# Side-chain chemistry at a minibinder interface with GroES

A surface that mixes nonpolar and charged groups poses a difficult problem for a binder, which must cover the hydrocarbon while compensating any polar groups that it strips of water. The site examined here, on the bacterial co-chaperonin GroES, presented such a mixture to a helical minibinder of 63 residues. All structures and binding outcomes below were computed, and no experimental measurements support them.

Target sequence: MSKTATAPKSKSAKASIRPLGAKVIVQRDEAEDRTESGLYLPEKAKDKPRSGLVTAVGPGRLSEDTGERIAPNVKKGDKVLFTSYAGTEIKLEGVDLLIMDEDDILAVID

Starting binder: SEEDARLEIYLSIIRALERRMAELARNGGSAYQKRLTRKAYDVAKAIAERYLRRRRERERAQQ

This is the structural model for those sequences.
């Protein structure tokens, strides 16, 4: 008897997020140091640098001046640094991800 | 200290962004690229200033 109620097969219909505009999807590096953050205390937690891996990028910002897409400054596979308050957490297929604007990224690490 | 290490990370980022801003100015980078780089610079500077302020406060408290 399958007590775990097998989740619907997500393999065939991957629940992917396609970021729009200048949005970027980042998977944070492993477990954050959550000991001191508290729930909402901003000052120390918000200034702590975070890193993660870019898993998807949008098509780029549309230039109001030229009507062209401006390619993002990051690409899938880049390791990036950002602040702890950057982006919004989302959960996709049991994986915790961040969606953020590319302008929330401070640096690329090689 | 951990805060001093974090400050050094942000100072490194600031230096890299200053170099990039100079390159964009020199090489004619797009207005968007310049604004994006300037925003990252302003954010990193603001954070570094907060770490410096906290360090000053700790030093005063130690007297």
């Amino acid at each position: 008897m399958s007590k775990t109620a097998t989740a619907p097969k997500s393999k065939s219909a991957k629940a992917s997020i396609r970021p729009l505009g200048a949005k970027v999807i980042v998977q944070r590096d492993e477990a954050e140091d959550r000991t001191e953050s508290g729930l909402y205390l901003p000052e120390k937690a918000k200034d702590k640098p975070r890193s993660g891996l870019v898993t998807a990028v949008g098509p780029g910002r549309l230039s109001e001046d030229t009507g062209e897409r401006i390619a993002p400054n990051v690409k899938k596979g880049d390791k990036v640094l950002f602040t702890s308050y950057a982006g919004t957490e989302i959960k996709l297929e049991g994986v915790d991800l961040l969606i953020m604007d590319e302008d929330d990224i401070l640096a690329v690490i090689d | 200290s951990e805060e001093d290490a974090r400050l050094e990370i942000y100072l490194s980022i600031i230096r890299a962004l200053e170099r990039r801003m100079a390159e964009l100015a020199r090489n004619g980078g797009s207005a968007y690229q310049k604004r994006l780089t300037r925003k990252a610079y302003d954010v990193a500077k603001a954070i570094a200033e907060r770490y410096l302020r906290r360090r000053r406060e700790r030093e005063r408290a130690q007297q």

In the starting model, binder Ile13, Ala40 and Val43 gathered around target Leu106. Helix 1 of the binder also lay against target Lys48 and Pro49, while helix 2 extended from target Glu102 and Asp103 to Asp47. A script generated each candidate by mutating the template, meaning the best design so far.

## The Leu106 patch and its flanking contacts

Against the template, the I13W and Y32H candidate lost heavily on predicted affinity. Binder Ile13 had rested on target Leu106, while binder Tyr32 had lain against target Arg61, Ile70 and Glu102, hydrogen bonding to the last. The candidate could not be placed reliably on GroES. Tryptophan may have crowded the patch, or histidine may have fallen short of the tyrosine's partners, but the effects were not separable.

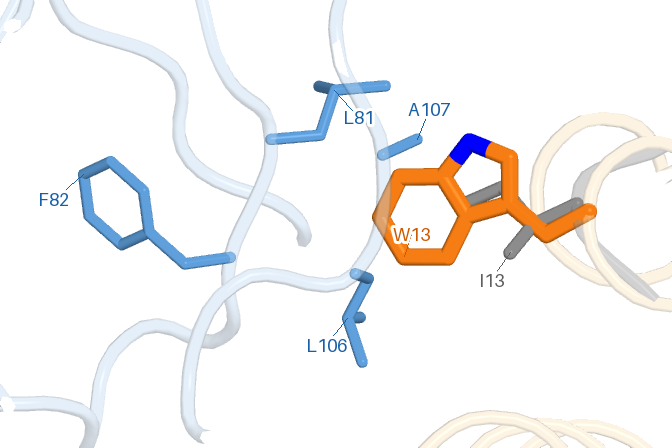
I13W, overlaid on the template's pose near target Leu81, Phe82, Leu106 and Ala107, with the old side chain gray, the new one orange and target residues blue. In every panel, a dashed line is a polar contact in that particular model; only those that persist from model to model count as bonds in the text.

Incorporating V43Y was predicted to reduce affinity sharply. Val43, on helix 2, had contacted target Leu106, and this mutation alone left the bound arrangement uncertain. A position suited to a small branched side chain probably had no room for a phenol ring.

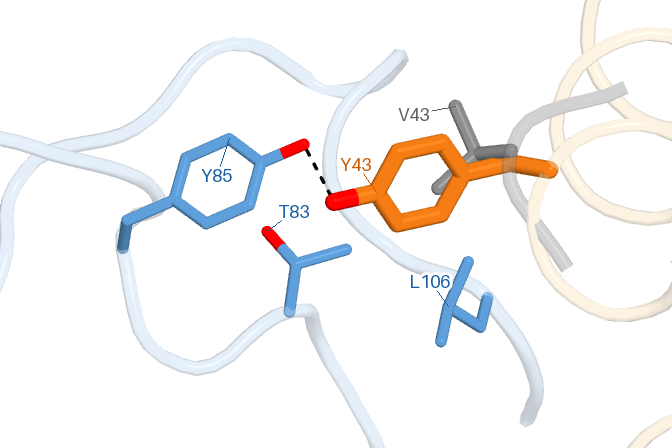
V43Y beside target Thr83, Tyr85 and Leu106.

The Y10R and R35K candidate, built from the same template, was modelled as a much weaker binder. Binder Tyr10 had covered target Pro49 and hydrogen bonded to the backbone of Asp47, whereas binder Arg35 had sat near the like charge of target Arg61. No dependable complex emerged. Because R35K conserved charge, loss of the aromatic ring seemed the likelier cause, although it was not tested alone.

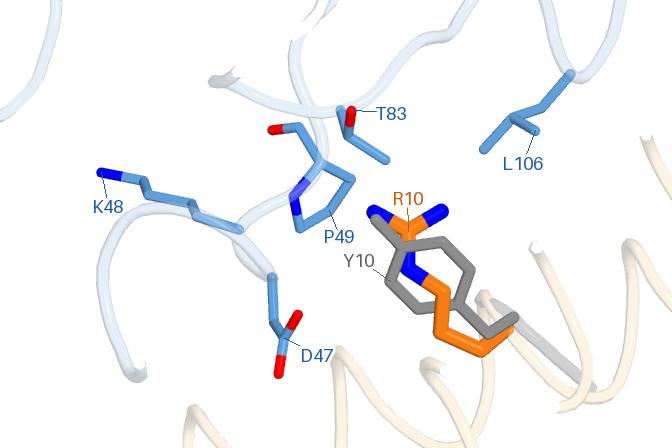
Y10R, superimposed on the template's pose, with target Asp47, Lys48, Pro49, Thr83 and Leu106.

Had R50H and Y51Q been adopted, GroES would have been held far more weakly, according to the prediction. Both helix 2 residues had engaged target Asp47, Arg50 through a salt bridge and Tyr51 through packing and a hydrogen bond to its backbone. The new geometry was unresolved, but a mostly neutral histidine and a flexible glutamine were plausibly poor substitutes for a cation and a ring.

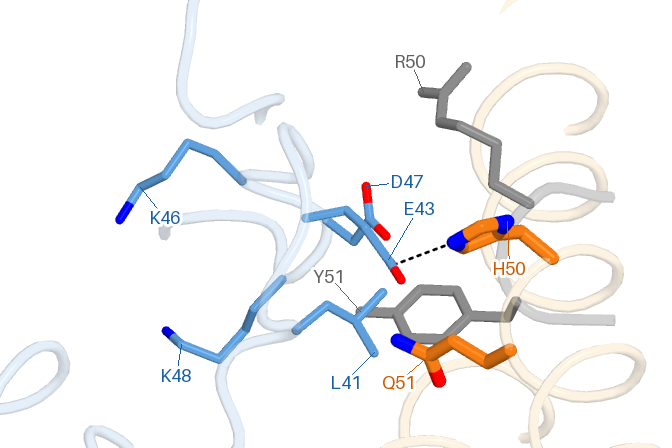
R50H and Y51Q with target Leu41, Glu43, Lys46, Asp47 and Lys48.

Compared with the template, the Y32N and V43D candidate fell far behind in computed affinity. It gave no trustworthy binding mode. Asparagine removed the ring that had spanned target Arg61, Ile70 and Glu102, and aspartate introduced a charge where valine had met target Leu106. Either lost packing or the cost of burying a carboxylate could have been responsible.

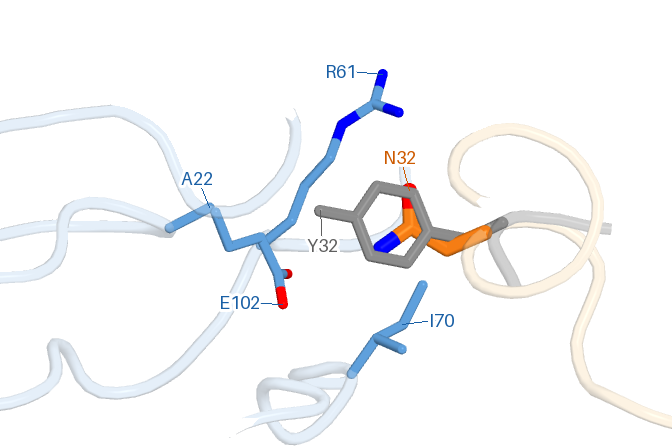
Y32N, laid onto the template's pose, with target Ala22, Arg61, Ile70 and Glu102.

## The polar margins near Asn73 and Lys48

Introducing Q33D greatly lowered predicted affinity. Gln33, on helix 2, had only grazed target Asn73, yet the candidate had no well-defined position on GroES. So marginal a contact did not explain the loss, although a negative charge may have been unwelcome there. The starting design remained the template.

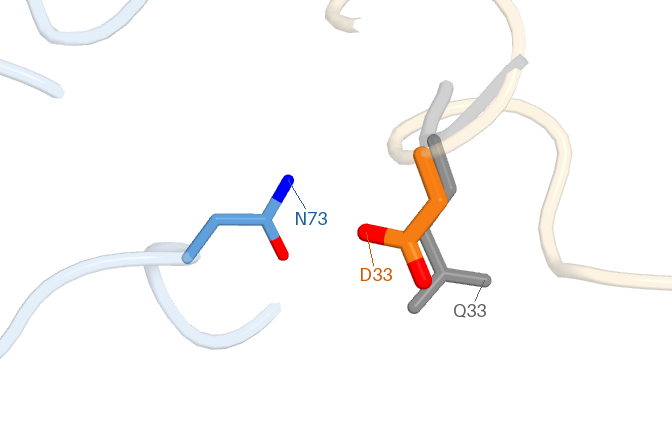
Q33D, overlaid on the template's pose, beside target Asn73.

The R6D and R35H candidate was derived from that template and was predicted to be the stronger binder. Binder Arg6 had lain close to target Lys48, and binder Arg35 close to target Arg61. Asp6 kept the packing against target Pro49, His35 made no persistent contact, and binder Glu2 gained a salt bridge to Lys48. Relief of repulsion between positive charges was a reasonable explanation, though neither mutation could be credited individually. Both entered the template.

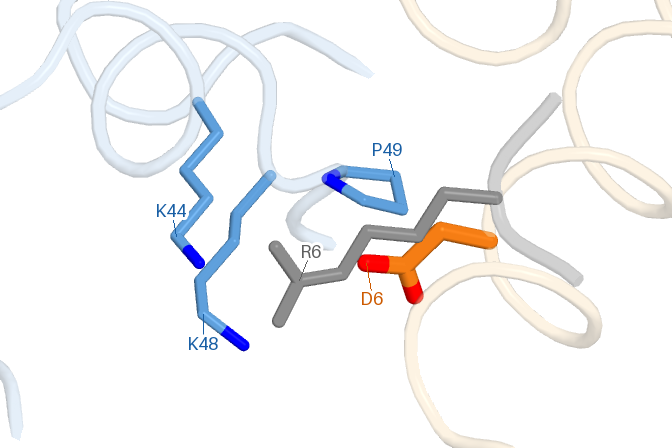
R6D with target Lys44, Lys48 and Pro49.

If E2L, I9T and V43A were adopted, the target was expected to be held more weakly. Binder Leu2 forfeited the salt bridge to target Lys48 and merely brushed Glu36. Binder Thr9 still met target Pro49, as isoleucine had, but binder Ala43 scarcely reached target Leu106. The missing ion pair and thinner packing may both have contributed.

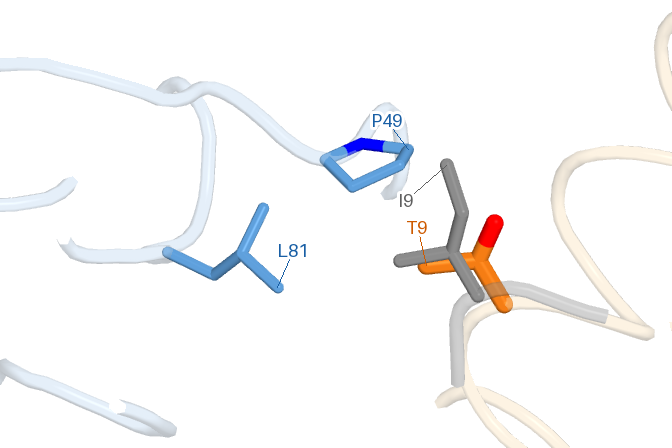
I9T beside target Pro49 and Leu81.

Against the template, the D6W, Q33K and R54W candidate lost on modelled affinity. Binder Asp6 had contacted target Pro49 and binder Arg54 had paired with target Asp47, but neither tryptophan found a lasting partner. Position 33 had none before or after. The binder also shifted, separating its Glu2, Ile13 and Tyr51 from target Lys48, Ala107 and the packing surface of Asp47, respectively. Aromatic bulk apparently could not replace charge along this margin.

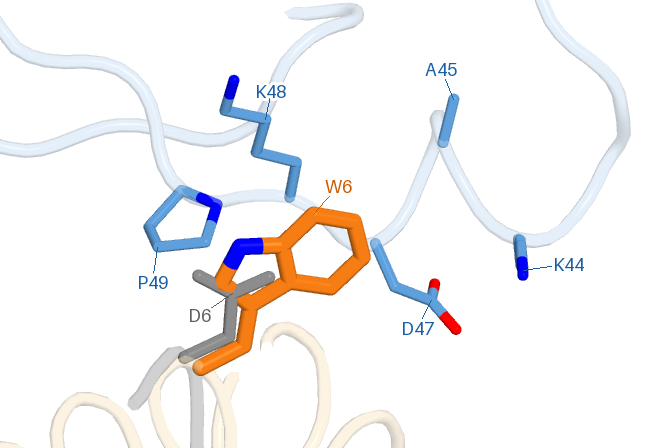
D6W with target Lys44, Ala45, Asp47, Lys48 and Pro49.

## The helix faces and their surroundings

Incorporating V43T and L52Q left predicted affinity essentially unaltered, and the template was retained. Binder Thr43 lay against target Leu106 as valine had, while position 52 stayed out of sustained contact. Threonine resembles valine in size and branching, so its tolerance, set beside the candidates carrying tyrosine, aspartate or alanine, suggested a preference for an uncharged side chain of that shape.

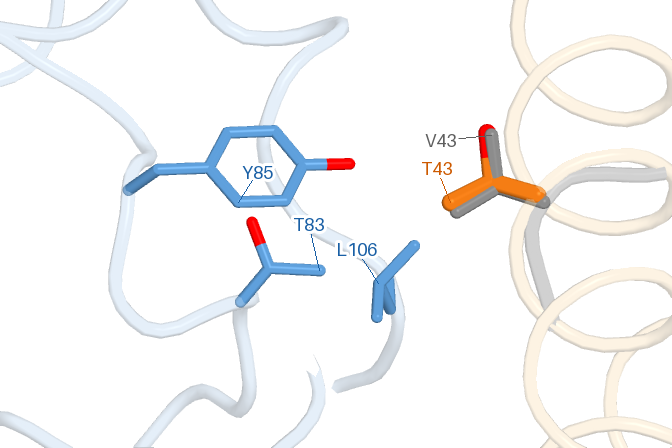
V43T beside target Thr83, Tyr85 and Leu106.

The A5E candidate, made from the template, was computed to bind neither appreciably more nor less strongly. Neither alanine nor glutamate at this helix 1 position engaged GroES consistently, so the added charge presumably had little to act on. The mutation was not kept.

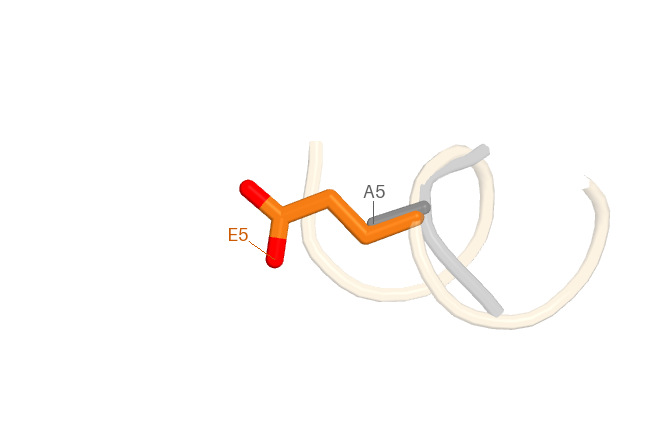
A5E, with no target residue near enough to be drawn.

With Q33N, H35R and T37S adopted, the target was predicted to be held much more tightly. None of these helix 2 positions had maintained a contact in the template. Binder Asn33 now hydrogen bonded to target Asn73, as did Arg20 from helix 1, while binder Arg35 and Ser37 had no regular partners. The bonds to Asn73 offered the simplest explanation, although no mutation was isolated. The return of Arg35 also showed that histidine was not required there. This candidate became the template.

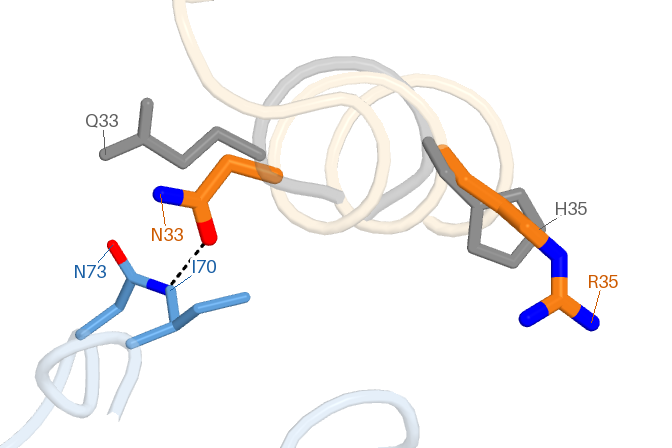
Q33N and H35R with target Ile70 and Asn73.

## The segment from Glu102 to Ala107

Set against the new template, the A40R and D42E candidate lost substantially on predicted affinity. Binder Arg40 preserved alanine's contact with target Leu106 and added a salt bridge to Glu102 and hydrogen bonds to the backbones of Glu102 and Ile105. Position 42 remained unengaged. On helix 1, however, Asp6 lost a salt bridge that it made to target Lys48 in this template, and Ile9 and Ile13 parted from target Pro49 and Leu81, respectively. The long arginine may have gained its local bonds by disturbing the fit of the neighbouring helix.

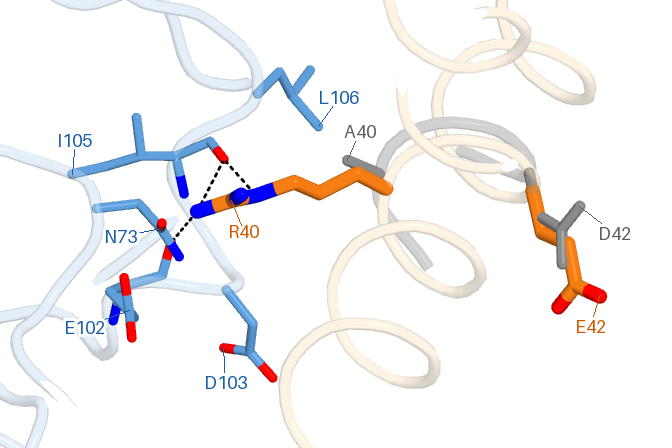
A40R and D42E with target Asn73, Glu102, Asp103, Ile105 and Leu106.

Introducing E3D and I13M caused a large fall in computed affinity. Binder Glu3 had formed a salt bridge with target Lys44, and binder Ile13 had nestled among target Leu81, Leu106 and Ala107. No credible complex was obtained, despite the conservative appearance of both mutations. Aspartate's shorter reach and methionine's greater flexibility were each possible causes.

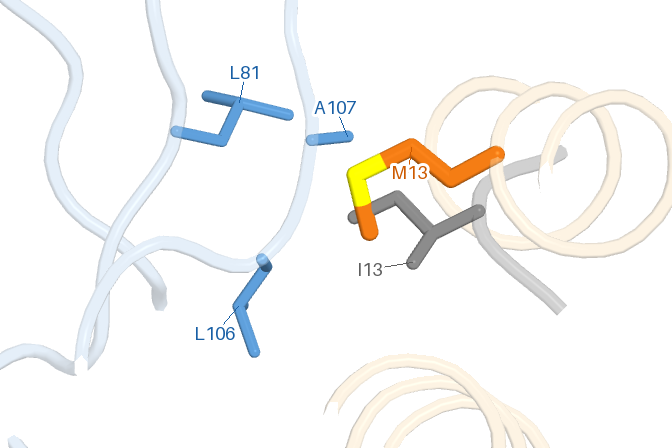
I13M beside target Leu81, Leu106 and Ala107.

The D6I, I13M and N33S candidate was built from the same template and was, by prediction, a far weaker binder. Binder Met13 retained isoleucine's partners and added target Pro49, and binder Ser33 kept the hydrogen bond to target Asn73. Binder Ile6, however, gave up aspartate's contacts with target Lys48 and Pro49 and only skimmed Asp47. Binder Glu2 also lost its bridge to Lys48, while binder Ile47 and Arg54 lost their packing and salt bridge with Asp47. This pointed to disruption of the charged margin, without excluding a cost from methionine.

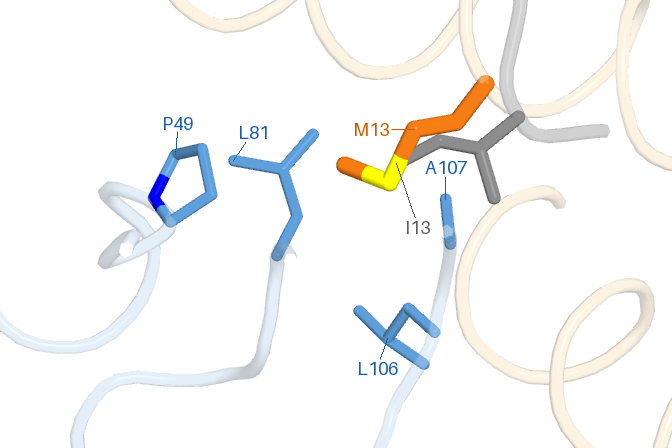
I13M with target Pro49, Leu81, Leu106 and Ala107.

Were L17Q adopted, GroES was expected to be held more tightly. Leu17, on helix 1, had made only glancing contact with target Leu106, whereas glutamine hydrogen bonded to that residue's backbone. Binder Lys39 also gained a hydrogen bond to the backbone of target Asp103. The gain belonged to this single mutation, probably because an amide could satisfy a main-chain polar group as leucine could not. It was carried into the template.

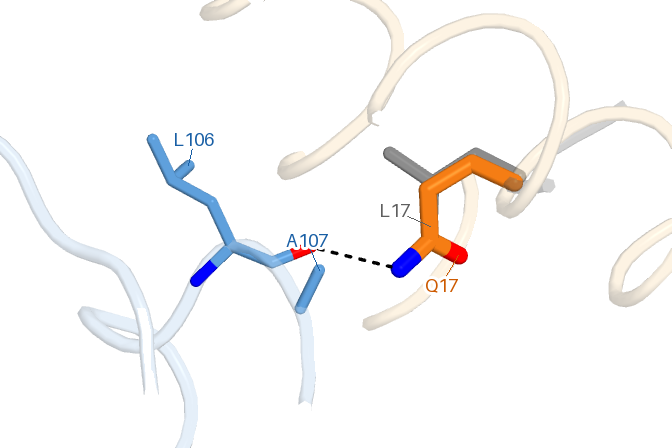
L17Q beside target Leu106 and Ala107.

Relative to that template, the K39E and Y51R candidate trailed by a wide margin in predicted affinity. Binder Lys39 had formed salt bridges with target Asp103 and Asp104, so glutamate probably met repulsion. Y51R also removed the phenol that had lain against target Asp47 and bonded to its backbone. The modelled complex was too uncertain to show what either new side chain did.

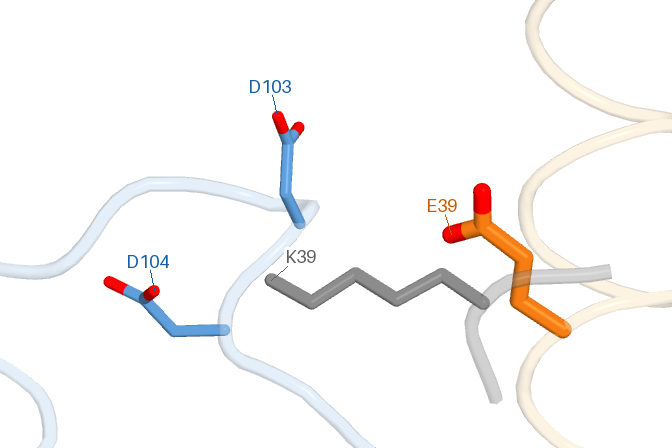
K39E beside target Asp103 and Asp104.

Incorporating I13Q, L36I and R54K was predicted to reduce affinity severely. Binder Ile13 had occupied the nonpolar patch, binder Leu36 had lain along target Glu102 and Asp103, and binder Arg54 had touched target Lys44 while pairing with Asp47. No reliable placement was found. A polar amide in the patch was a plausible liability, but altered branching at position 36 or the shorter cation at 54 could also have mattered.

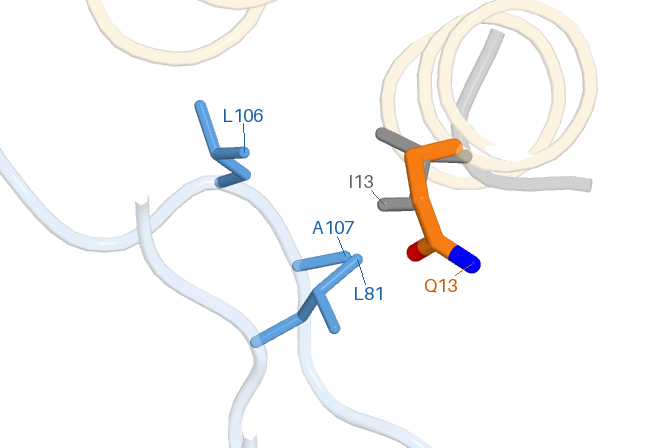
I13Q with target Leu81, Leu106 and Ala107.

## The interface as a whole

The best design was the template established by L17Q, and its predicted binding far exceeded that of the starting design. It carried R6D, L17Q, Q33N and T37S, position 35 having reverted to arginine.

Final binder: SEEDADLEIYLSIIRAQERRMAELARNGGSAYNKRLSRKAYDVAKAIAERYLRRRRERERAQQ

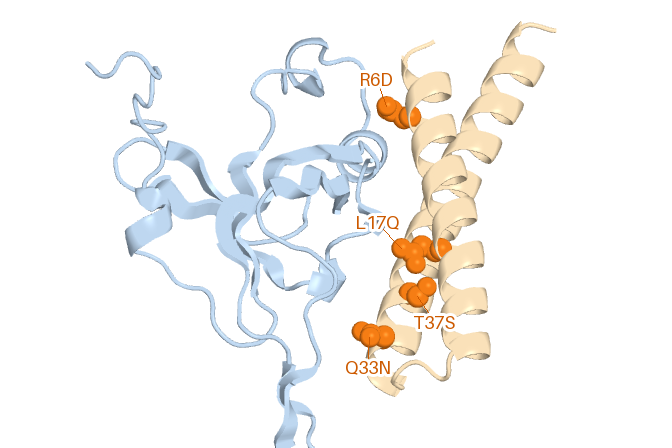
The final complex, with GroES pale blue, the binder pale orange and side chains that differ from the start shown as orange spheres.

The predictions favored a closely fitted centre around target Leu106, with branched, nonpolar Ile13, small Ala40, and valine or threonine at binder position 43. Binder Tyr10, Tyr32, Leu36 and Tyr51 supplied flanking packing, although each was mutated only alongside other residues. Neutral amides suited positions 17 and 33, which bonded to the target's Leu106 backbone and to Asn73, respectively, with binder Arg20 also reaching Asn73.

Around this centre, the models favored complementary charge: acidic binder residues at 2, 3 and 6 opposite target Lys44 and Lys48, binder Lys39 opposite target Asp103 and Asp104, and binder Arg50 and Arg54 opposite target Asp47. Single mutations argued directly against tyrosine at 43 and aspartate at 33. More tentatively, combined mutations argued against replacing Ile13 or the interfacial tyrosines, enlarging Ala40, placing a charge at 43, or giving up the salt bridges at the margins.